# Designing a minibinder against a fungal 10 kDa heat shock protein

The target was the mitochondrial 10 kDa heat shock protein from fungi.

Target sequence: MSTLLKSANSLKPLLNRVLVQRAKAATKTASGIYIPEKNVEKLHQATVIATGPGVPNQNGSLEPTIVKAGDNVLIPSFGGSPVKINDEEYLLFSDREILAKIEN

Starting binder: GLSEEEREFLELVKREVRSIYREALELGSIYYVEEAIRTFRILEREANELSGEARREAIRIFRIAINLLRELLRRLRRQ

Computed backbone of the complex, before any changes:
Amino acid sequence: MSTLLKSANSLKPLLNRVLVQRAKAATKTASGIYIPEKNVEKLHQATVIATGPGVPNQNGSLEPTIVKAGDNVLIPSFGGSPVKINDEEYLLFSDREILAKIEN
Amino acid sequence: GLSEEEREFLELVKREVRSIYREALELGSIYYVEEAIRTFRILEREANELSGEARREAIRIFRIAINLLRELLRRLRRQ
């Protein structure tokens, strides 16, 4: 049993790392229109699942990650470490790699 | 031997350790390096809860990472 996956269905990101899950392709809309999953696999939207505690800034003060669990974010098409938890695919990024936060 | 789950875990740990070390180099921040060392010391202690080869491999990975980060810390402190 790994220390990073110590509890079932969870991963605890370190430092300024952020665990995200890509937005899933909509296979059908409310109207029943089929949208092939392949065409939406390049969506750069993801939901933040978990974050690390943050890191000290250059003044020595602890600075939390720039995003929180539940946030919707834009991620690059490259980078990140893939993680599979209970047959679901996730990505680990540094919070410095997150392109944007989608705010309401 | 290592189970498949243990093998996947160790591979993830190696990737994250390398990524954190690379970011530490890029930032050149004493505080980032110190926090990374502190984090890896905690994980090294937690790795003792694993058994067999997984325990030995996890401890080895964290000890190597801590040593590399300590060397980086010494270089940054001389600047």

All structures and changes in binding described here were predicted by computation rather than observed in an experiment.

## L27I

L27I, in the binder's first helix, underperformed the starting design in silico by a wide margin. Leucine had rested against target R96, but the isoleucine variant could not be placed reliably on the target. Branching next to the backbone may have suited this helical position poorly. The starting design remained the parent.

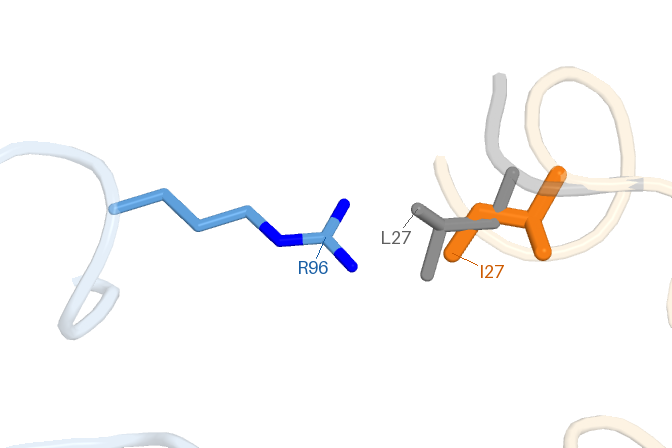
Binder mutation L27I beside target R96, with the old side chain in gray, the new one in orange and the target in blue. Only one of the repeated predictions is pictured each time, with dashes for its possible hydrogen bonds; the discussion ignores those that don't recur across predictions.

## R15I

R15I, also in helix 1, was predicted to be highly advantageous. Arginine had only grazed target S81 and P82, whereas isoleucine settled against V83 and L92 on the target's strands. A nonpolar side chain probably matched this hydrophobic patch better than a charged one.

The binder also shifted, bringing its F9 and L12 onto target L11, while its E16 lost a salt bridge to target R17 and a hydrogen bond to target S81. This variant became the parent.

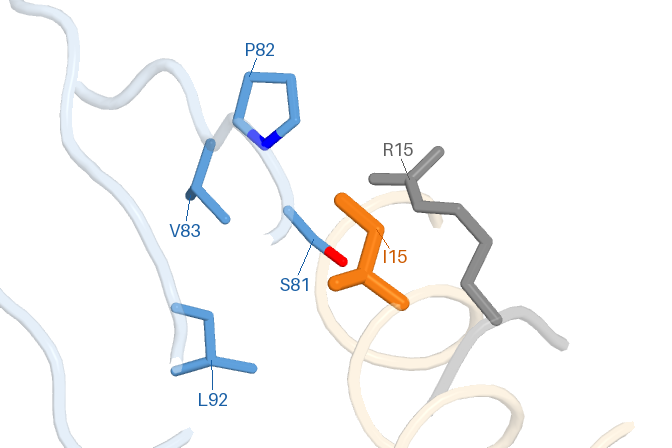
Binder mutation R15I with target S81, P82, V83 and L92.

## T39V

In helix 2, T39V underperformed the parent in silico and was dropped. Both side chains touched target L14, but the binder moved. Its E16 regained the salt bridge to target R17, while its F9 and L12 left target L11. That lost packing may have mattered more than the local swap of hydroxyl for methyl.

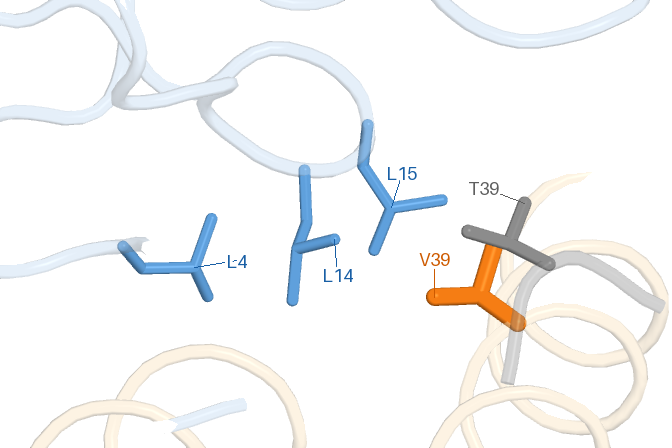
Binder mutation T39V with target L4, L14 and L15.

## F9L

The helix 1 mutation F9L was predicted to be severely damaging. Phenylalanine had lain against target N9 and L11, and leucine found no lasting partner. Binder V13 and L43 also lost target L11, and binder E16 lost target P13, suggesting that the ring helped hold this target loop against the binder. F9 stayed.

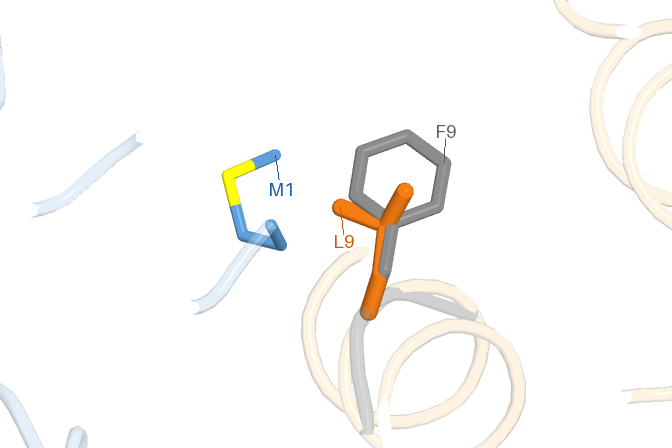
Binder mutation F9L with target M1, the old binder overlaid on the new pose.

## L43Q

L43Q, in helix 2, outperformed the parent in silico and was carried forward with R15I. Leucine had contacted target L11 and L14, while glutamine kept only L14, and binder E16 also lost touch with target L11. Glutamine can pack through its methylene groups while exposing its amide to water, but the contacts did not explain the gain.

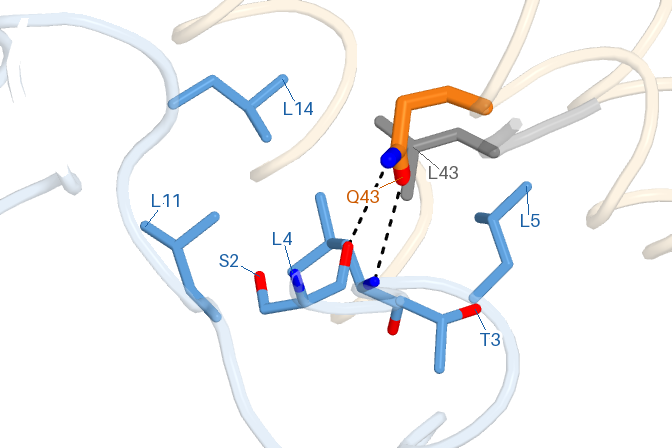
Binder mutation L43Q with target residues including L4, L5, L11 and L14.

## F9Y/I20D/L27E

Together, the helix 1 mutations F9Y/I20D/L27E were predicted to do heavy damage, and none was kept. In the parent, binder F9 just brushed target S7, binder I20 sat against target L15 and R17, and binder L27 met target R96. The variant had no dependable bound arrangement.

Acids near arginines might look complementary, but these replaced hydrophobic packing surfaces, and burying a charge is costly. That was a plausible cause, though no single mutation could be blamed.

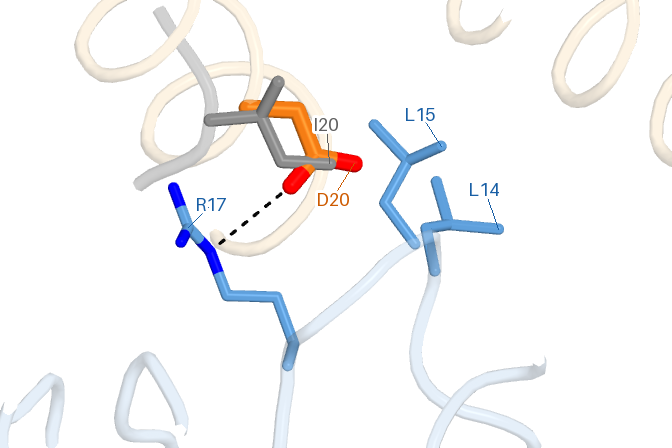
Binder mutation I20D with target L14, L15 and R17.

## E5Q/E16D/A47G

The E5Q/E16D/A47G variant underperformed in silico and was set aside. In helix 1, binder E5 had skimmed target A8 and N9, and Q5 touched target S2 instead. Binder D16 kept the hydrogen bond to the backbone of target L14 and the packing with L14 and L92, but lost P13. Position 47 in helix 2 had no stable target contact either way, although glycine tends to destabilize helices.

Elsewhere, binder L50 and F62 gained target L4 and L14, respectively, and binder E8 lost target I85. This variant alone could not separate the mutations' effects.

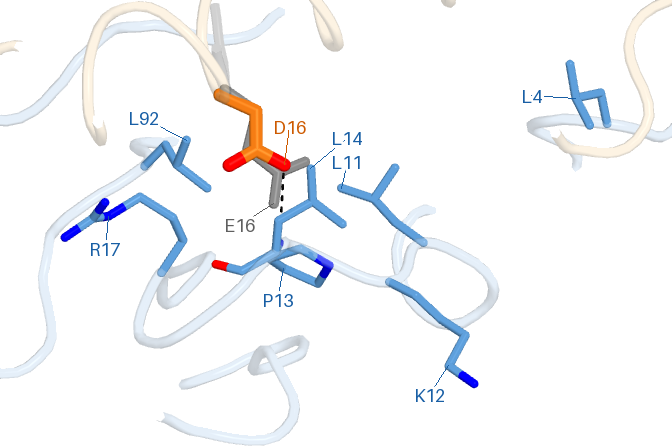
Binder mutation E16D with target residues including P13, L14, R17 and L92.

## E23Y

E23Y, in helix 1, underperformed drastically in silico. Glutamate had formed hydrogen bonds with target N16 and S94 and a salt bridge with target R17. With tyrosine, no credible complex emerged. A bulky, neutral ring probably could not replace the carboxylate in this polar network, and E23 was retained.

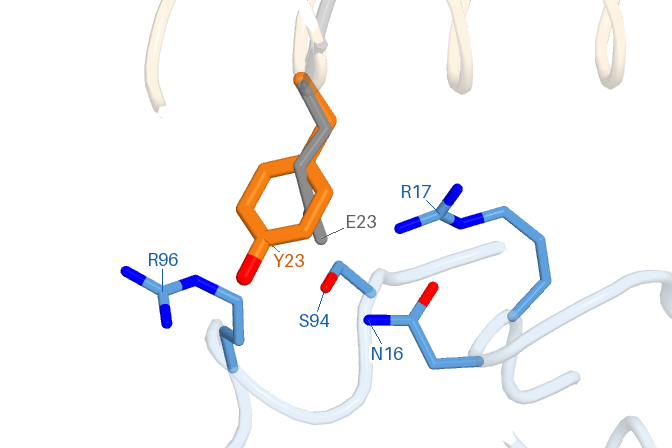
Binder mutation E23Y overlaid on the parent's pose, with target N16, R17, S94 and R96.

## E35D

Shortening a helix 2 side chain with E35D was predicted to be damaging. Both acids leaned on target P56, and binder Y32 even gained a contact with target L15, so the contacts offered no clear cause. Aspartate's weaker preference for helices may have contributed. The parent was unchanged.

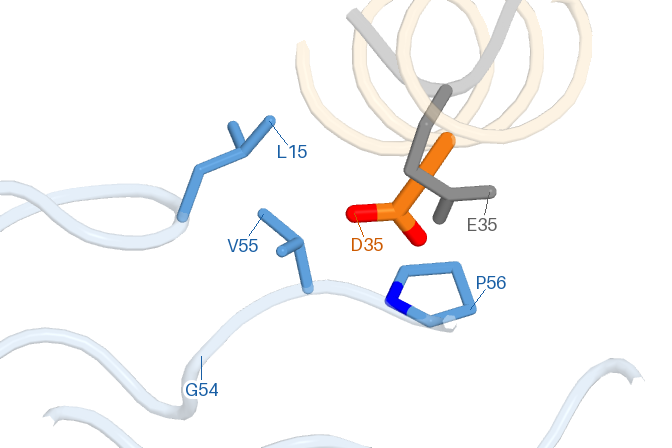
Binder mutation E35D with target L15, G54, V55 and P56.

## L50F

L50F, in a binder loop, was predicted to be tolerated, performing about as well as the parent. Neither residue engaged the target consistently, which may be why the larger ring added nothing. Binder Y31 lost its packing against target P56 without evident cost. The mutation was not adopted.

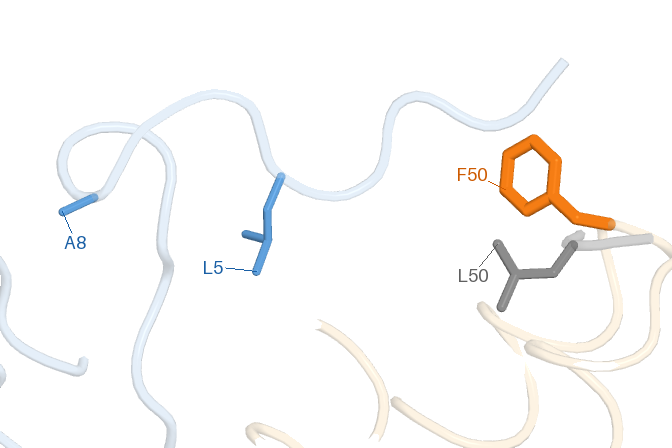
Binder mutation L50F with target L5 and A8.

## E16D

On its own, E16D underperformed the parent in silico and was discarded. Aspartate preserved the packing against target P13, L14 and L92 and the hydrogen bond to the L14 backbone, and it added target R17. With no partner lost, the cost may have come from shorter reach or a less stable helix 1.

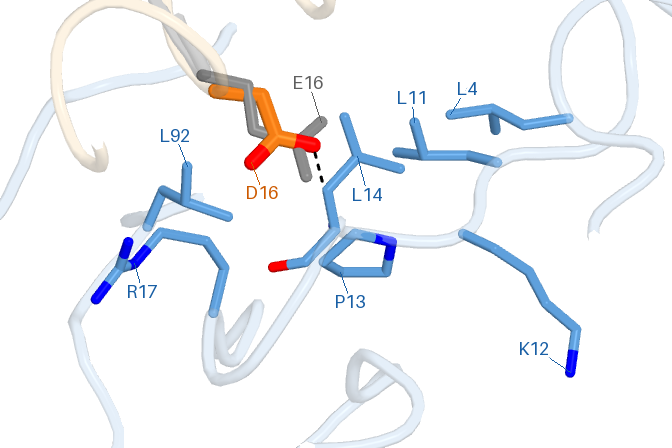
Binder mutation E16D with nearby target residues, including L11, P13, L14, R17 and L92.

## Y31I

Near the start of helix 2, Y31I was predicted to be advantageous, and it joined R15I and L43Q in the parent. Tyrosine had covered target V55, P56 and N57, with hydrogen bonds to the backbones of P56 and N57. Isoleucine simply nestled against target P56 and Q58. Those hydrogen bonds were apparently dispensable, perhaps because a compact nonpolar group fitted well beside the proline.

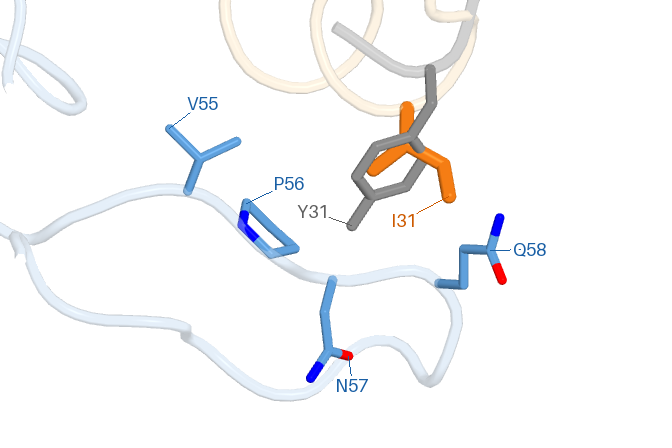
Binder mutation Y31I with target V55, P56, N57 and Q58.

## T39V

Tried on this newer parent, T39V was predicted to be neutral and was not kept. Valine maintained the contact with target L14 and added L15, while binder E16 gained packing against target R17. The losses at target L11 seen earlier did not recur, suggesting that this mutation's effect depended on the surrounding design.

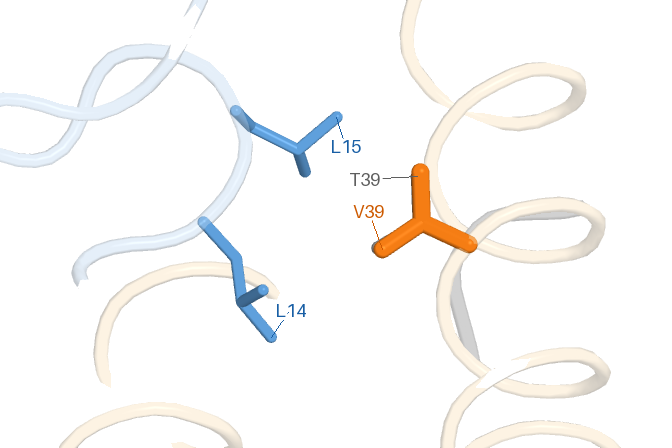
Binder mutation T39V with target L14 and L15.

## I64D

I64D, in helix 3, roughly matched the parent in silico. Neither isoleucine nor aspartate made lasting contact with the target, which probably explained why such a sharp chemical change mattered so little. I64 remained.

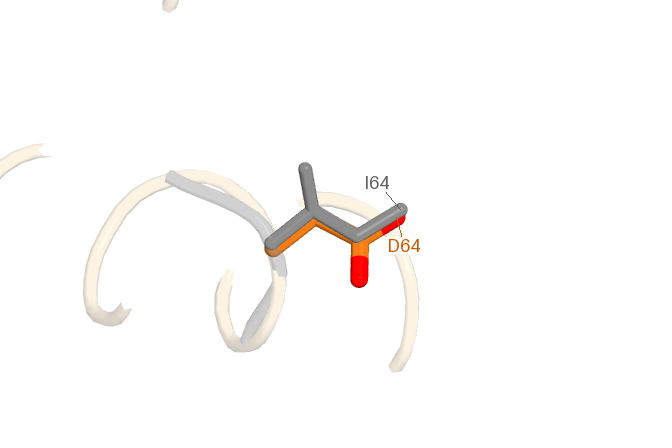
Binder mutation I64D, with no target residue near enough to be drawn.

## Y32F

Removing a hydroxyl in helix 2 with Y32F was predicted to be tolerated, with no real gain or loss. Tyrosine's hydrogen bonds to target N16 and R17 disappeared, but the ring stayed against target V55. The hydroxyl thus seemed to offer little net benefit. The parent stayed as it was.

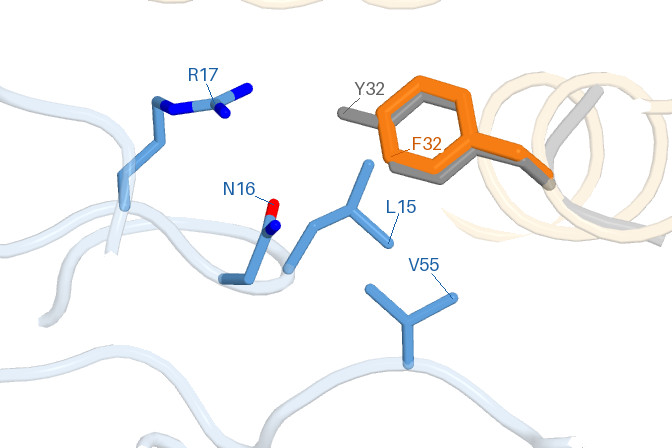
Binder mutation Y32F with target L15, N16, R17 and V55.

## I20L

I20L, in helix 1, was predicted to be strongly damaging and was rejected. Isoleucine had touched both target L15 and R17, whereas leucine reached only L15. A new contact between binder Y32 and target N16 did not compensate. Because isoleucine and leucine are isomers, the result pointed to a need for shape as well as hydrophobicity.

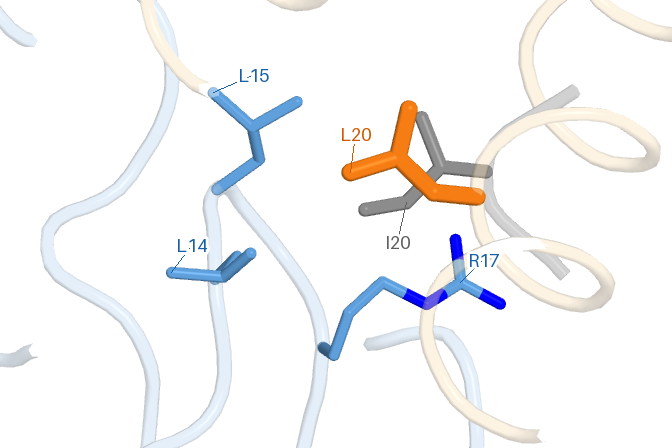
Binder mutation I20L with target L14, L15 and R17.

## L12Y/Y32F/R78A

The L12Y/Y32F/R78A variant outperformed the parent in silico and replaced it. In helix 1, Y12 kept leucine's contacts with target L11 and V83 and extended to L92. Binder F32 again held target V55 while giving up the hydrogen bonds to N16 and R17. Position 78, in helix 3, had no persistent target contact before or after. Target R17 also gained packing from binder E16 and a backbone hydrogen bond with binder S19.

Since Y32F alone had been neutral, wider coverage of the hydrophobic patch by Y12 was a plausible explanation, but L12Y was never tested separately.

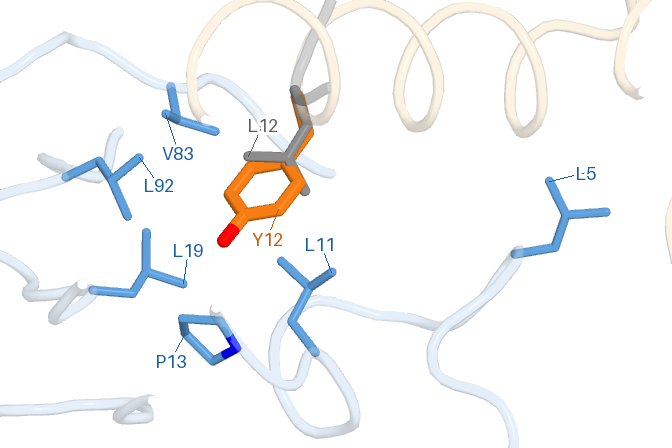
Binder mutation L12Y with target residues including L11, V83 and L92.

## E16V

E16V underperformed the new parent in silico and was not retained. Valine still touched target L14 and L92, but lost P13, R17 and the hydrogen bond to the L14 backbone. Binder Y12 lost target L92, while binder I15 gained it and binder F32 gained target L15. Taken with E16D, this suggested that the site favored glutamate's combination of length and a polar tip.

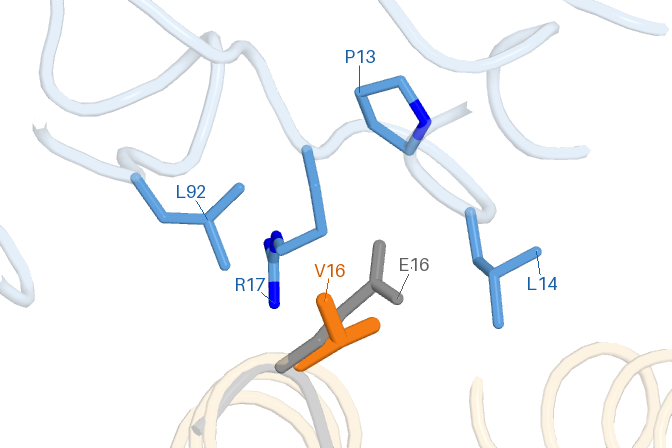
Binder mutation E16V with target P13, L14, R17 and L92.

## The resulting design

The best design carried L12Y/R15I/Y31I/Y32F/L43Q/R78A. It far outperformed the starting binder in silico, and its interface was predicted with confidence.

Final binder: GLSEEEREFLEYVKIEVRSIYREALELGSIIFVEEAIRTFRIQEREANELSGEARREAIRIFRIAINLLRELLRRLRAQ

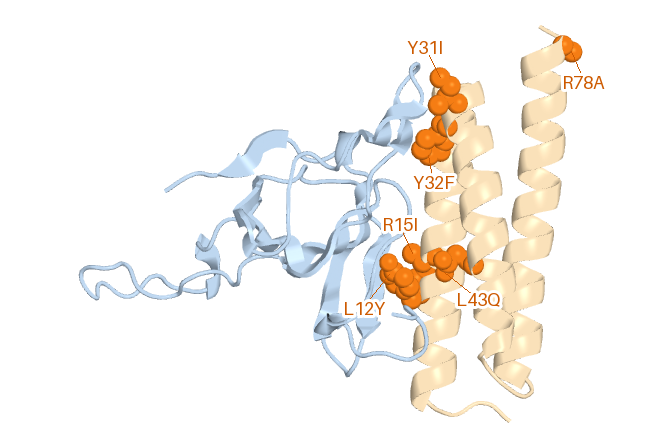
The whole final complex, with the target in pale blue, the binder in pale orange and side chains that differ from the start as orange spheres.

## What this target wants from a binder

The predictions favored an interface carried mainly by binder helix 1. The target's hydrophobic patch of L11, V83 and L92 was best served by isoleucine at binder position 15, and possibly by tyrosine at 12. Nearby, binder position 9 favored phenylalanine over leucine. Further along, the models preferred glutamate at 16 to meet the backbone of target L14, isoleucine at 20 against target L15 and R17, glutamate at 23 among target R17, S94 and R96, and leucine at 27 against target R96.

On helix 2, they favored isoleucine at 31 and glutamate at 35 beside target P56, and glutamine at 43 beside target L14. Either tyrosine or phenylalanine served at 32 against target V55.

The changes predicted to be worth avoiding were shortening binder E16 or E35, putting tyrosine in place of E23, and even the conservative swaps F9L, I20L and L27I. Mutations at binder positions 50 and 64, which lacked stable target contacts when tested, made little predicted difference.